# Side-chain replacements in a minibinder against a pyrroline-5-carboxylate reductase domain protein

The target was the pyrroline-5-carboxylate reductase dimerization domain-containing protein from Faecalibaculum rodentium.

Target sequence: MHWCIAAGFTDRKLRPLLPDDCESLCVMPNTPIRVGQGILVWETGSTLSADMEAKLAELFGPIALIVPVDSEHMDIAGAIAGCSPAFAAMFIEALSDAGVKYGLQRAQALEMAARVLEGTGALFMADHNHPGVMKDSVCSPGGTTIRGVSQLEKDGFRGDIIDAVDAVMNRQ

Starting binder sequence: SNVVSPEILEMADEIARALLRRKEPEELDLWLLGPGDEISVARVKFVKEGDEVDIEIEPYTVEEFKEAVQ

Predicted structure:
């Protein structure tokens, strides 16, 4: 019994290259798996037996969110999982710049910014509240947070993220 | 070819780091595949003992891989 784990492939591209009795799975990990906070994109319709799938899920589950997707969506799931850590790092840097602008030490501003992302993600994973509800929960009427949110909306923050993913997906 | 794609090396490193966080001894013997001029193939063996993981990476040609897994 041979376990074949392929990165950067879909089952359609891999299957002609394998013997018929080789069990295989196509996956895409991301960098935060190194600290047990990763994503493992997992192509559905693998040729693995249920027992083998369960064993691999047991190995990787403690260090990654396993995200099953069909073959058609491996590219976009891989882009979300693999490229977004770079976008998140840019956000951490930008937020820390804002902290430094107003007098924080760089090292503290970086740790605060990183913890904001980590904590907000952890809140979503604990409660699964819609992100719009999460946003509103910290936006008191007439408060300072809603003024910052309004500035990001005016500047096109959401569109910038979508456009970044469009750029990744348009790889001519 | 003796060249192992970066995707295989990255996957092997991530598996090894994941194994280091486990407390129990483990051994894995996997075929890792990645892109290349054709496909890139390696047989990768992991031996986790205590706080160390030994990794052996043996590159294969596609022809050698097909023969080895039949």
């Amino acid at each position: 019994m041979h376990w074949c784990i392929a990165a950067g492939f879909t089952d359609r591209k891999l299957r002609p290259l394998l013997p018929d009795d080789c069990e295989s799975l196509c996956v895409m990990p991301n960098t935060p798996i190194r600290v047990g906070q990763g994503i493992l994109v997992w192509e559905t319709g693998s040729t693995l037996s249920a027992d083998m799938e369960a064993k691999l899920a047991e190995l990787f589950g403690p260090i990654a969110l396993i995200v099953p997707v069909d073959s058609e969506h491996m590219d976009i799931a891989g882009a979300i999982a693999g490229c977004s850590p770079a976008f998140a790092a840019m956000f951490i840097e930008a937020l820390s710049d804002a902290g430094v602008k107003y007098g924080l030490q760089r090292a503290q501003a970086l740790e605060m910014a990183a913890r904001v992302l980590e904590g907000t993600g952890a809140l979503f994973m604990a409660d699964h509240n819609h992100p719009g509800v999460m946003k509103d929960s910290v936006c008191s009427p007439g408060g300072t947070t809603i003024r910052g949110v309004s500035q990001l909306e005016k500047d096109g923050f959401r569109g910038d993220i979508i456009d970044a993913v469009d750029a990744v997906m348009n790889r001519q | 070819s003796n060249v192992v794609s970066p995707e295989i090396l990255e996957m092997a490193d991530e598996i090894a780091r994941a194994l280091l966080r486990r407390k129990e001894p483990e051994e894995l013997d996997l075929w890792l595949l990645g892109p290349g001029d054709e496909i890139s193939v390696a047989r990768v063996k992991f031996v986790k003992e205590g706080d160390e993981v030994d990794i052996e990476i043996e590159p294969y040609t596609v022809e050698e891989f097909k023969e080895a897994v039949q």

All structures and binding effects here were computed, and none was measured experimentally.

## Binder strand 1 and its surroundings

When introduced into the starting binder, G34W+P35K greatly improved predicted binding. G34 and P35, on binder strand 1, had only grazed target A7 and F9. W34 now rested against target A7, while K35 formed a backbone hydrogen bond with A7 and lay against target G8 and F9. Binder helix 1 also gained contacts, though a few were lost elsewhere. Proline has no backbone NH, so removing it may have extended the pairing between binder and target strands, but neither replacement was tested alone. This design became the incumbent.

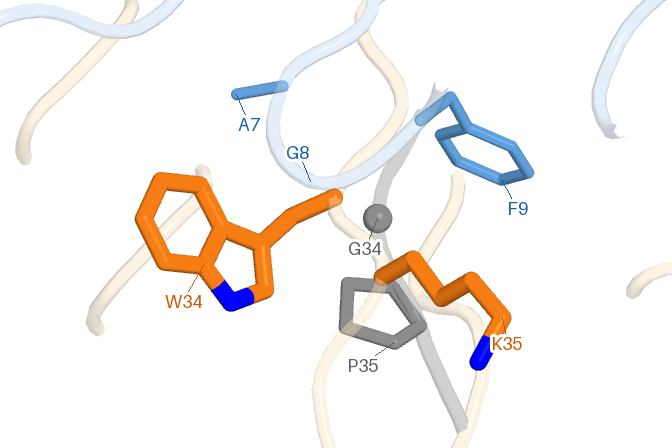
G34W+P35K beside target A7, G8 and F9, with old side chains in gray, new ones in orange and target residues in blue. In every panel, a dashed line is a polar contact in that particular model; the discussion ignores those that don't recur across predictions.

Scoring L33E suggested much poorer binding than the incumbent's. Binder L33 had nestled against target C4, A6 and F9 while its backbone paired with target I5 and A7. The variant could not be placed reliably on the target, plausibly because burying a carboxylate among nonpolar groups is costly. L33 was kept.

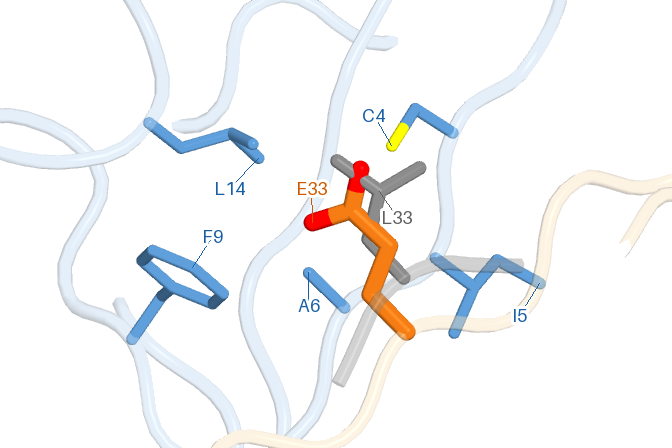
L33E with target C4, I5, A6, F9 and L14.

With L32K made, binding was expected to be far poorer. Binder L32 had leaned on target I5 along the paired strands, and the lysine design gave no trustworthy bound structure. A charge probably suited this hydrophobic contact badly, and the replacement was dropped.

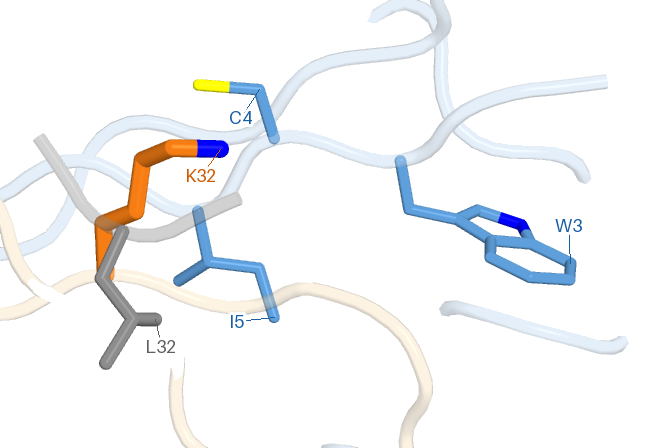
L32K near target W3, C4 and I5.

The status of E26Q+F65Y was diminished predicted affinity versus the incumbent. Binder E26, on strand 1, had formed a salt bridge with target K55, which neutral Q26 merely touched. On binder helix 2, Y65 traded the contact of F65 with target L18 for packing against target L17 and a hydrogen bond to its backbone. Binder K66 and V69 lost target L17 and H2, respectively. Either replacement could have been responsible, and neither was kept.

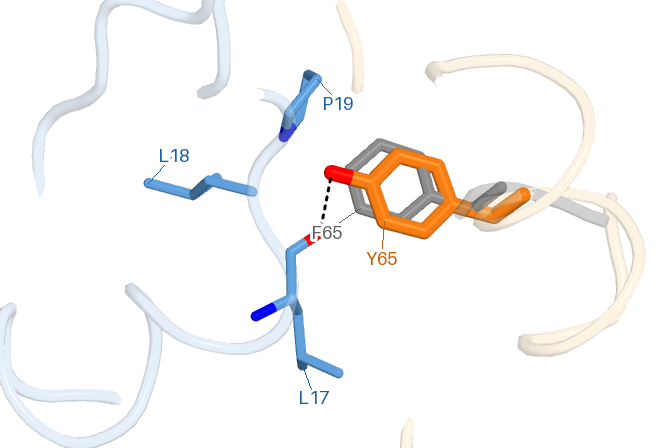
F65Y with target L17, L18 and P19.

Applied to the incumbent, L33V+K35L was predicted to be strongly detrimental. Binder L33 and K35 had both hydrogen-bonded to the target strand and touched target F9, whereas the variant's placement was too uncertain to assign contacts. The shorter valine may have underfilled the space beside target C4 and A6, but its effect could not be separated from that of K35L. Both were discarded.

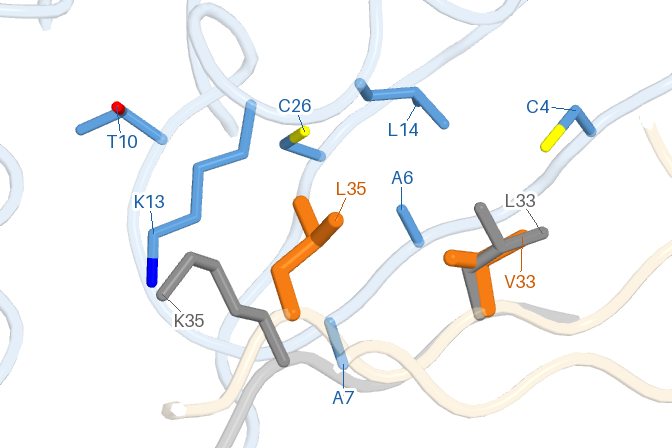
L33V+K35L with target C4, A6, A7, T10, K13, L14 and C26.

According to the prediction, the L28K variant bound far worse than the incumbent. L28, on binder strand 1, had lain against target K55, so a lysine there might have brought two positive charges together. No dependable complex emerged to confirm that reading, and L28 stayed.

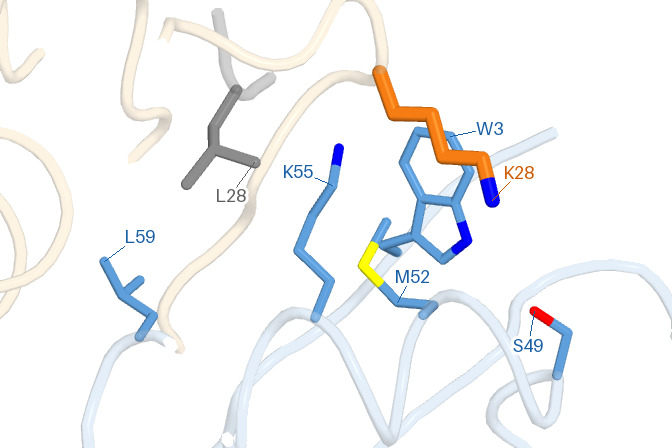
L28K laid onto the earlier design's pose, with target W3, S49, M52, K55 and L59.

Introducing K35P+I39F had essentially no effect on modelled binding. Binder P35 still met target G8 and F9 but gave up the backbone hydrogen bond to target A7. F39, on binder strand 2, kept the isoleucine's contact with target F9 and also reached target L17. Added packing may have offset the lost bond, or W34 may have mattered more than K35 in the earlier gain. The incumbent was unchanged.

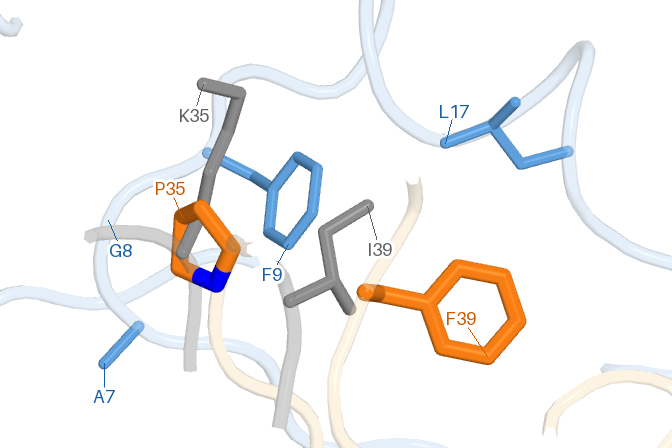
K35P+I39F with target A7, G8, F9 and L17.

## The binder helices and the start of strand 1

Evaluation of R21K suggested better predicted binding. On binder helix 1, both arginine and lysine lay against target I63, and the only new contact was a distant one, between binder F65 and target C4. Lysine kept the charge with a smaller tip, but the contacts did not clearly explain the gain. This design became the incumbent.

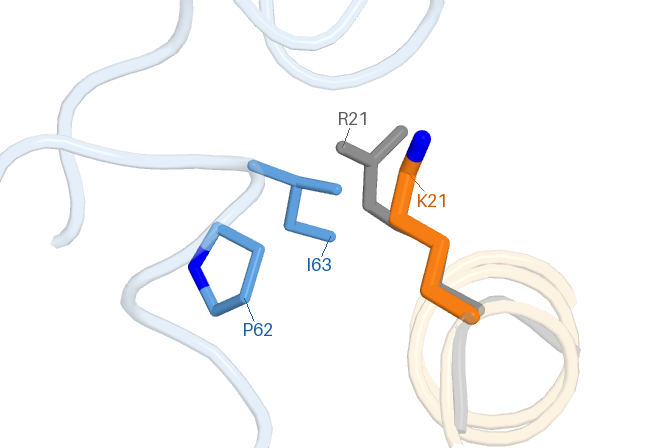
R21K beside target P62 and I63.

Once E26D was made, binding was expected to be much poorer. In this incumbent, binder E26 only brushed target K55. The shorter D26 held no lasting contact with the target, while binder K21 picked up target P62. Reduced reach toward the target lysine may have contributed, though so faint a contact hardly explained so large a loss. E26 was retained.

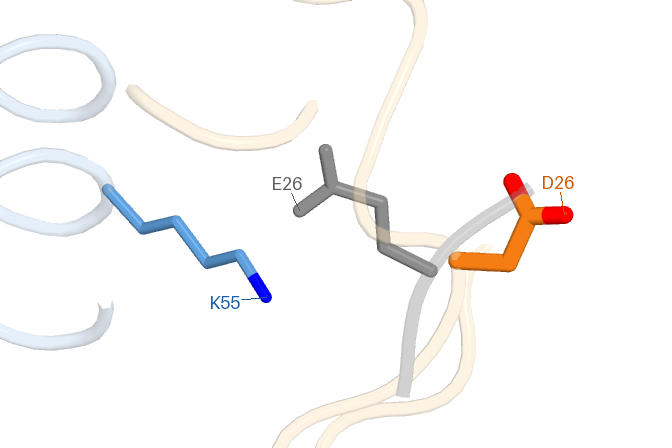
E26D with target K55.

For V69L, the status was predicted affinity retained at about the incumbent's level. V69, on binder helix 2, had touched target H2, P19 and C22, and leucine kept H2 and P19. The site appeared to accept either aliphatic side chain, and the incumbent stood.

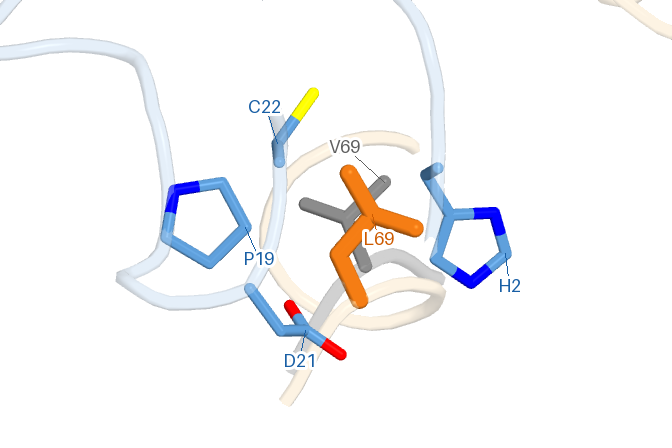
V69L with target H2, P19, D21 and C22.

Applied to this binder, E10D was predicted to be neutral. E10, on binder helix 1, had scarcely reached target R34, and D10 made no stable target contact. The charge pair probably contributed little, and the replacement was not carried forward.

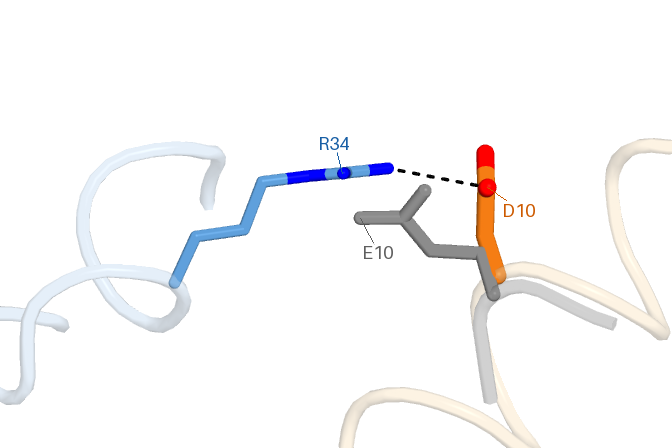
E10D with target R34.

By the prediction, the A18L+E26W variant bound much worse than the incumbent. On binder helix 1, L18 met the same target residues as alanine had (L59, F60 and I63), and binder W26 settled against target K55. However, binder M11 lost target I5 and A7, and binder K21 lost target I63. The bulkier leucine may have wedged the helix away, but the design also lacked E26, where a replacement alone had already been costly. Neither was adopted.

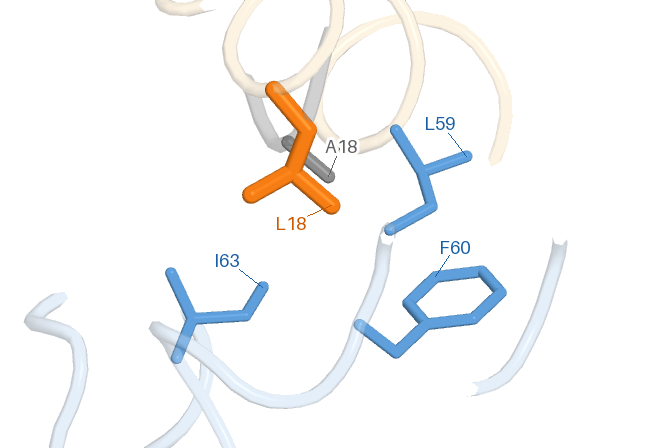
A18L with target L59, F60 and I63.

When introduced, E27V left computed binding about the same. E27, on binder strand 1, had made only glancing contact with target K55, and valine made none that persisted. Unlike its immediate neighbours, this position seemed to matter little. The incumbent remained.

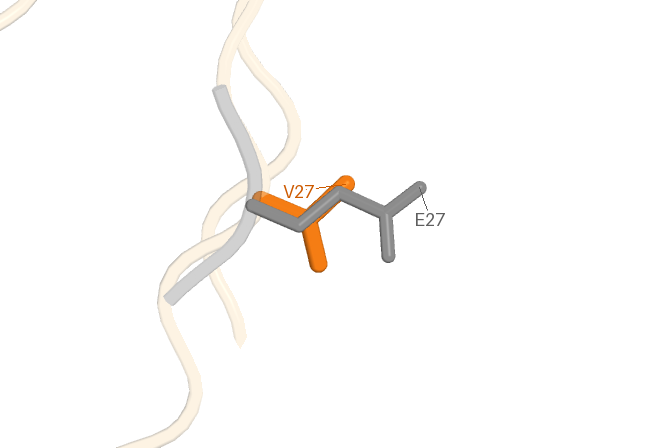
E27V, with no target residue near enough to be drawn.

## The hydrophobic faces of binder helix 1 and strand 2

Scoring I15V+I39L pointed to far poorer predicted binding. Binder position 15 still touched target F60 and position 39 still touched target F9, with only the contact between binder K66 and target L17 disappearing. A smaller or differently branched side chain may have fitted less snugly, but the contacts explained little and singled out neither replacement. Both isoleucines stayed.

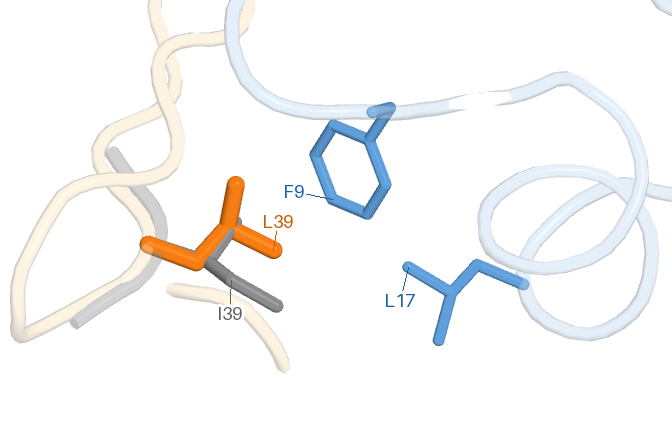
I39L with target F9 and L17.

With E14F made, binding was predicted to be better. E14, on binder helix 1, had held a charged side chain against target P29 and I33. Phenylalanine kept those contacts and extended to target L40, F60 and I63, while binder M11 gained target A6. The ring probably covered a hydrophobic patch that glutamate had matched poorly. This design became the incumbent.

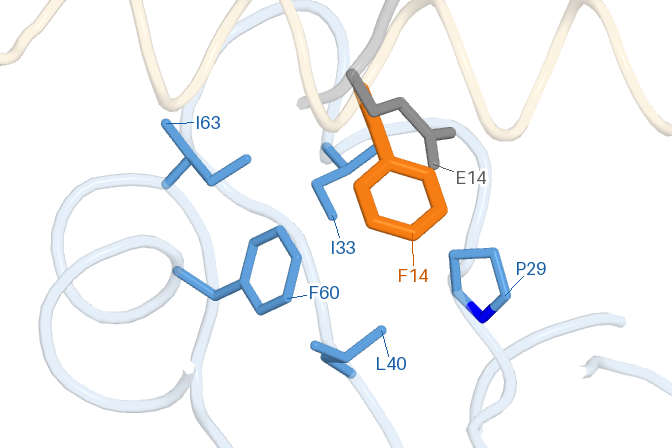
E14F with target P29, I33, L40, F60 and I63.

The status of F14M was modelled affinity roughly retained from the incumbent. Methionine touched target P29, I33, L40 and F60, missing only I63. This suggested that the patch favored nonpolar bulk without requiring an aromatic ring. Binder F14 was kept.

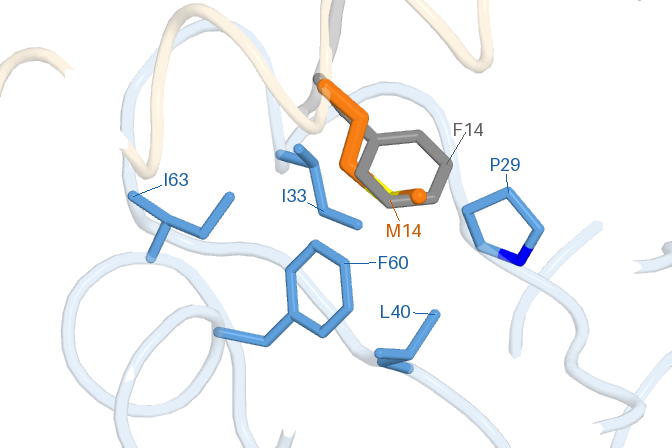
F14M with target P29, I33, L40, F60 and I63.

## The whole interface

The best design carried E14F+R21K+G34W+P35K. It was predicted to bind far better than the starting binder, with a confidently modelled interface.

Final binder sequence: SNVVSPEILEMADFIARALLKRKEPEELDLWLLWKGDEISVARVKFVKEGDEVDIEIEPYTVEEFKEAVQ

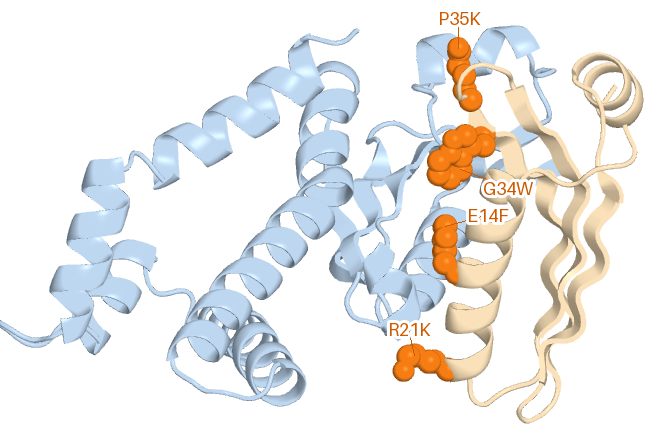
The final complex, with the target in pale blue, the binder in pale orange and the side chains of E14F+R21K+G34W+P35K as orange spheres.

The predictions favored a binder strand that paired its backbone with target W3, I5 and A7, using binder W31, L33 and K35. Leucine was preferred to a charged residue at binder positions 28, 32 and 33. W34 and K35 were favored together, although proline at 35 was tolerated alongside F39.

They also favored a nonpolar face on binder helix 1. Position 14 did best with a large hydrophobic side chain, phenylalanine or methionine, against target P29, I33, L40 and F60. Binder M11 lay on the target strand, and binder I15, A18 and L19 covered target L59, F60 and I63. At the rim, lysine was preferred to arginine at binder position 21, and binder R22 formed a salt bridge with target E58. Binder I39 met target F9, while binder F65, K66 and V69 covered target L17 to P19.

Binder positions 10, 27 and 69 tolerated the replacements tried. The predictions disfavored charges at the strand's leucines and every design that replaced binder E26. Based only on paired replacements, they also argued for caution about enlarging binder A18, shrinking I15 or L33, or introducing K35L, I39L or F65Y.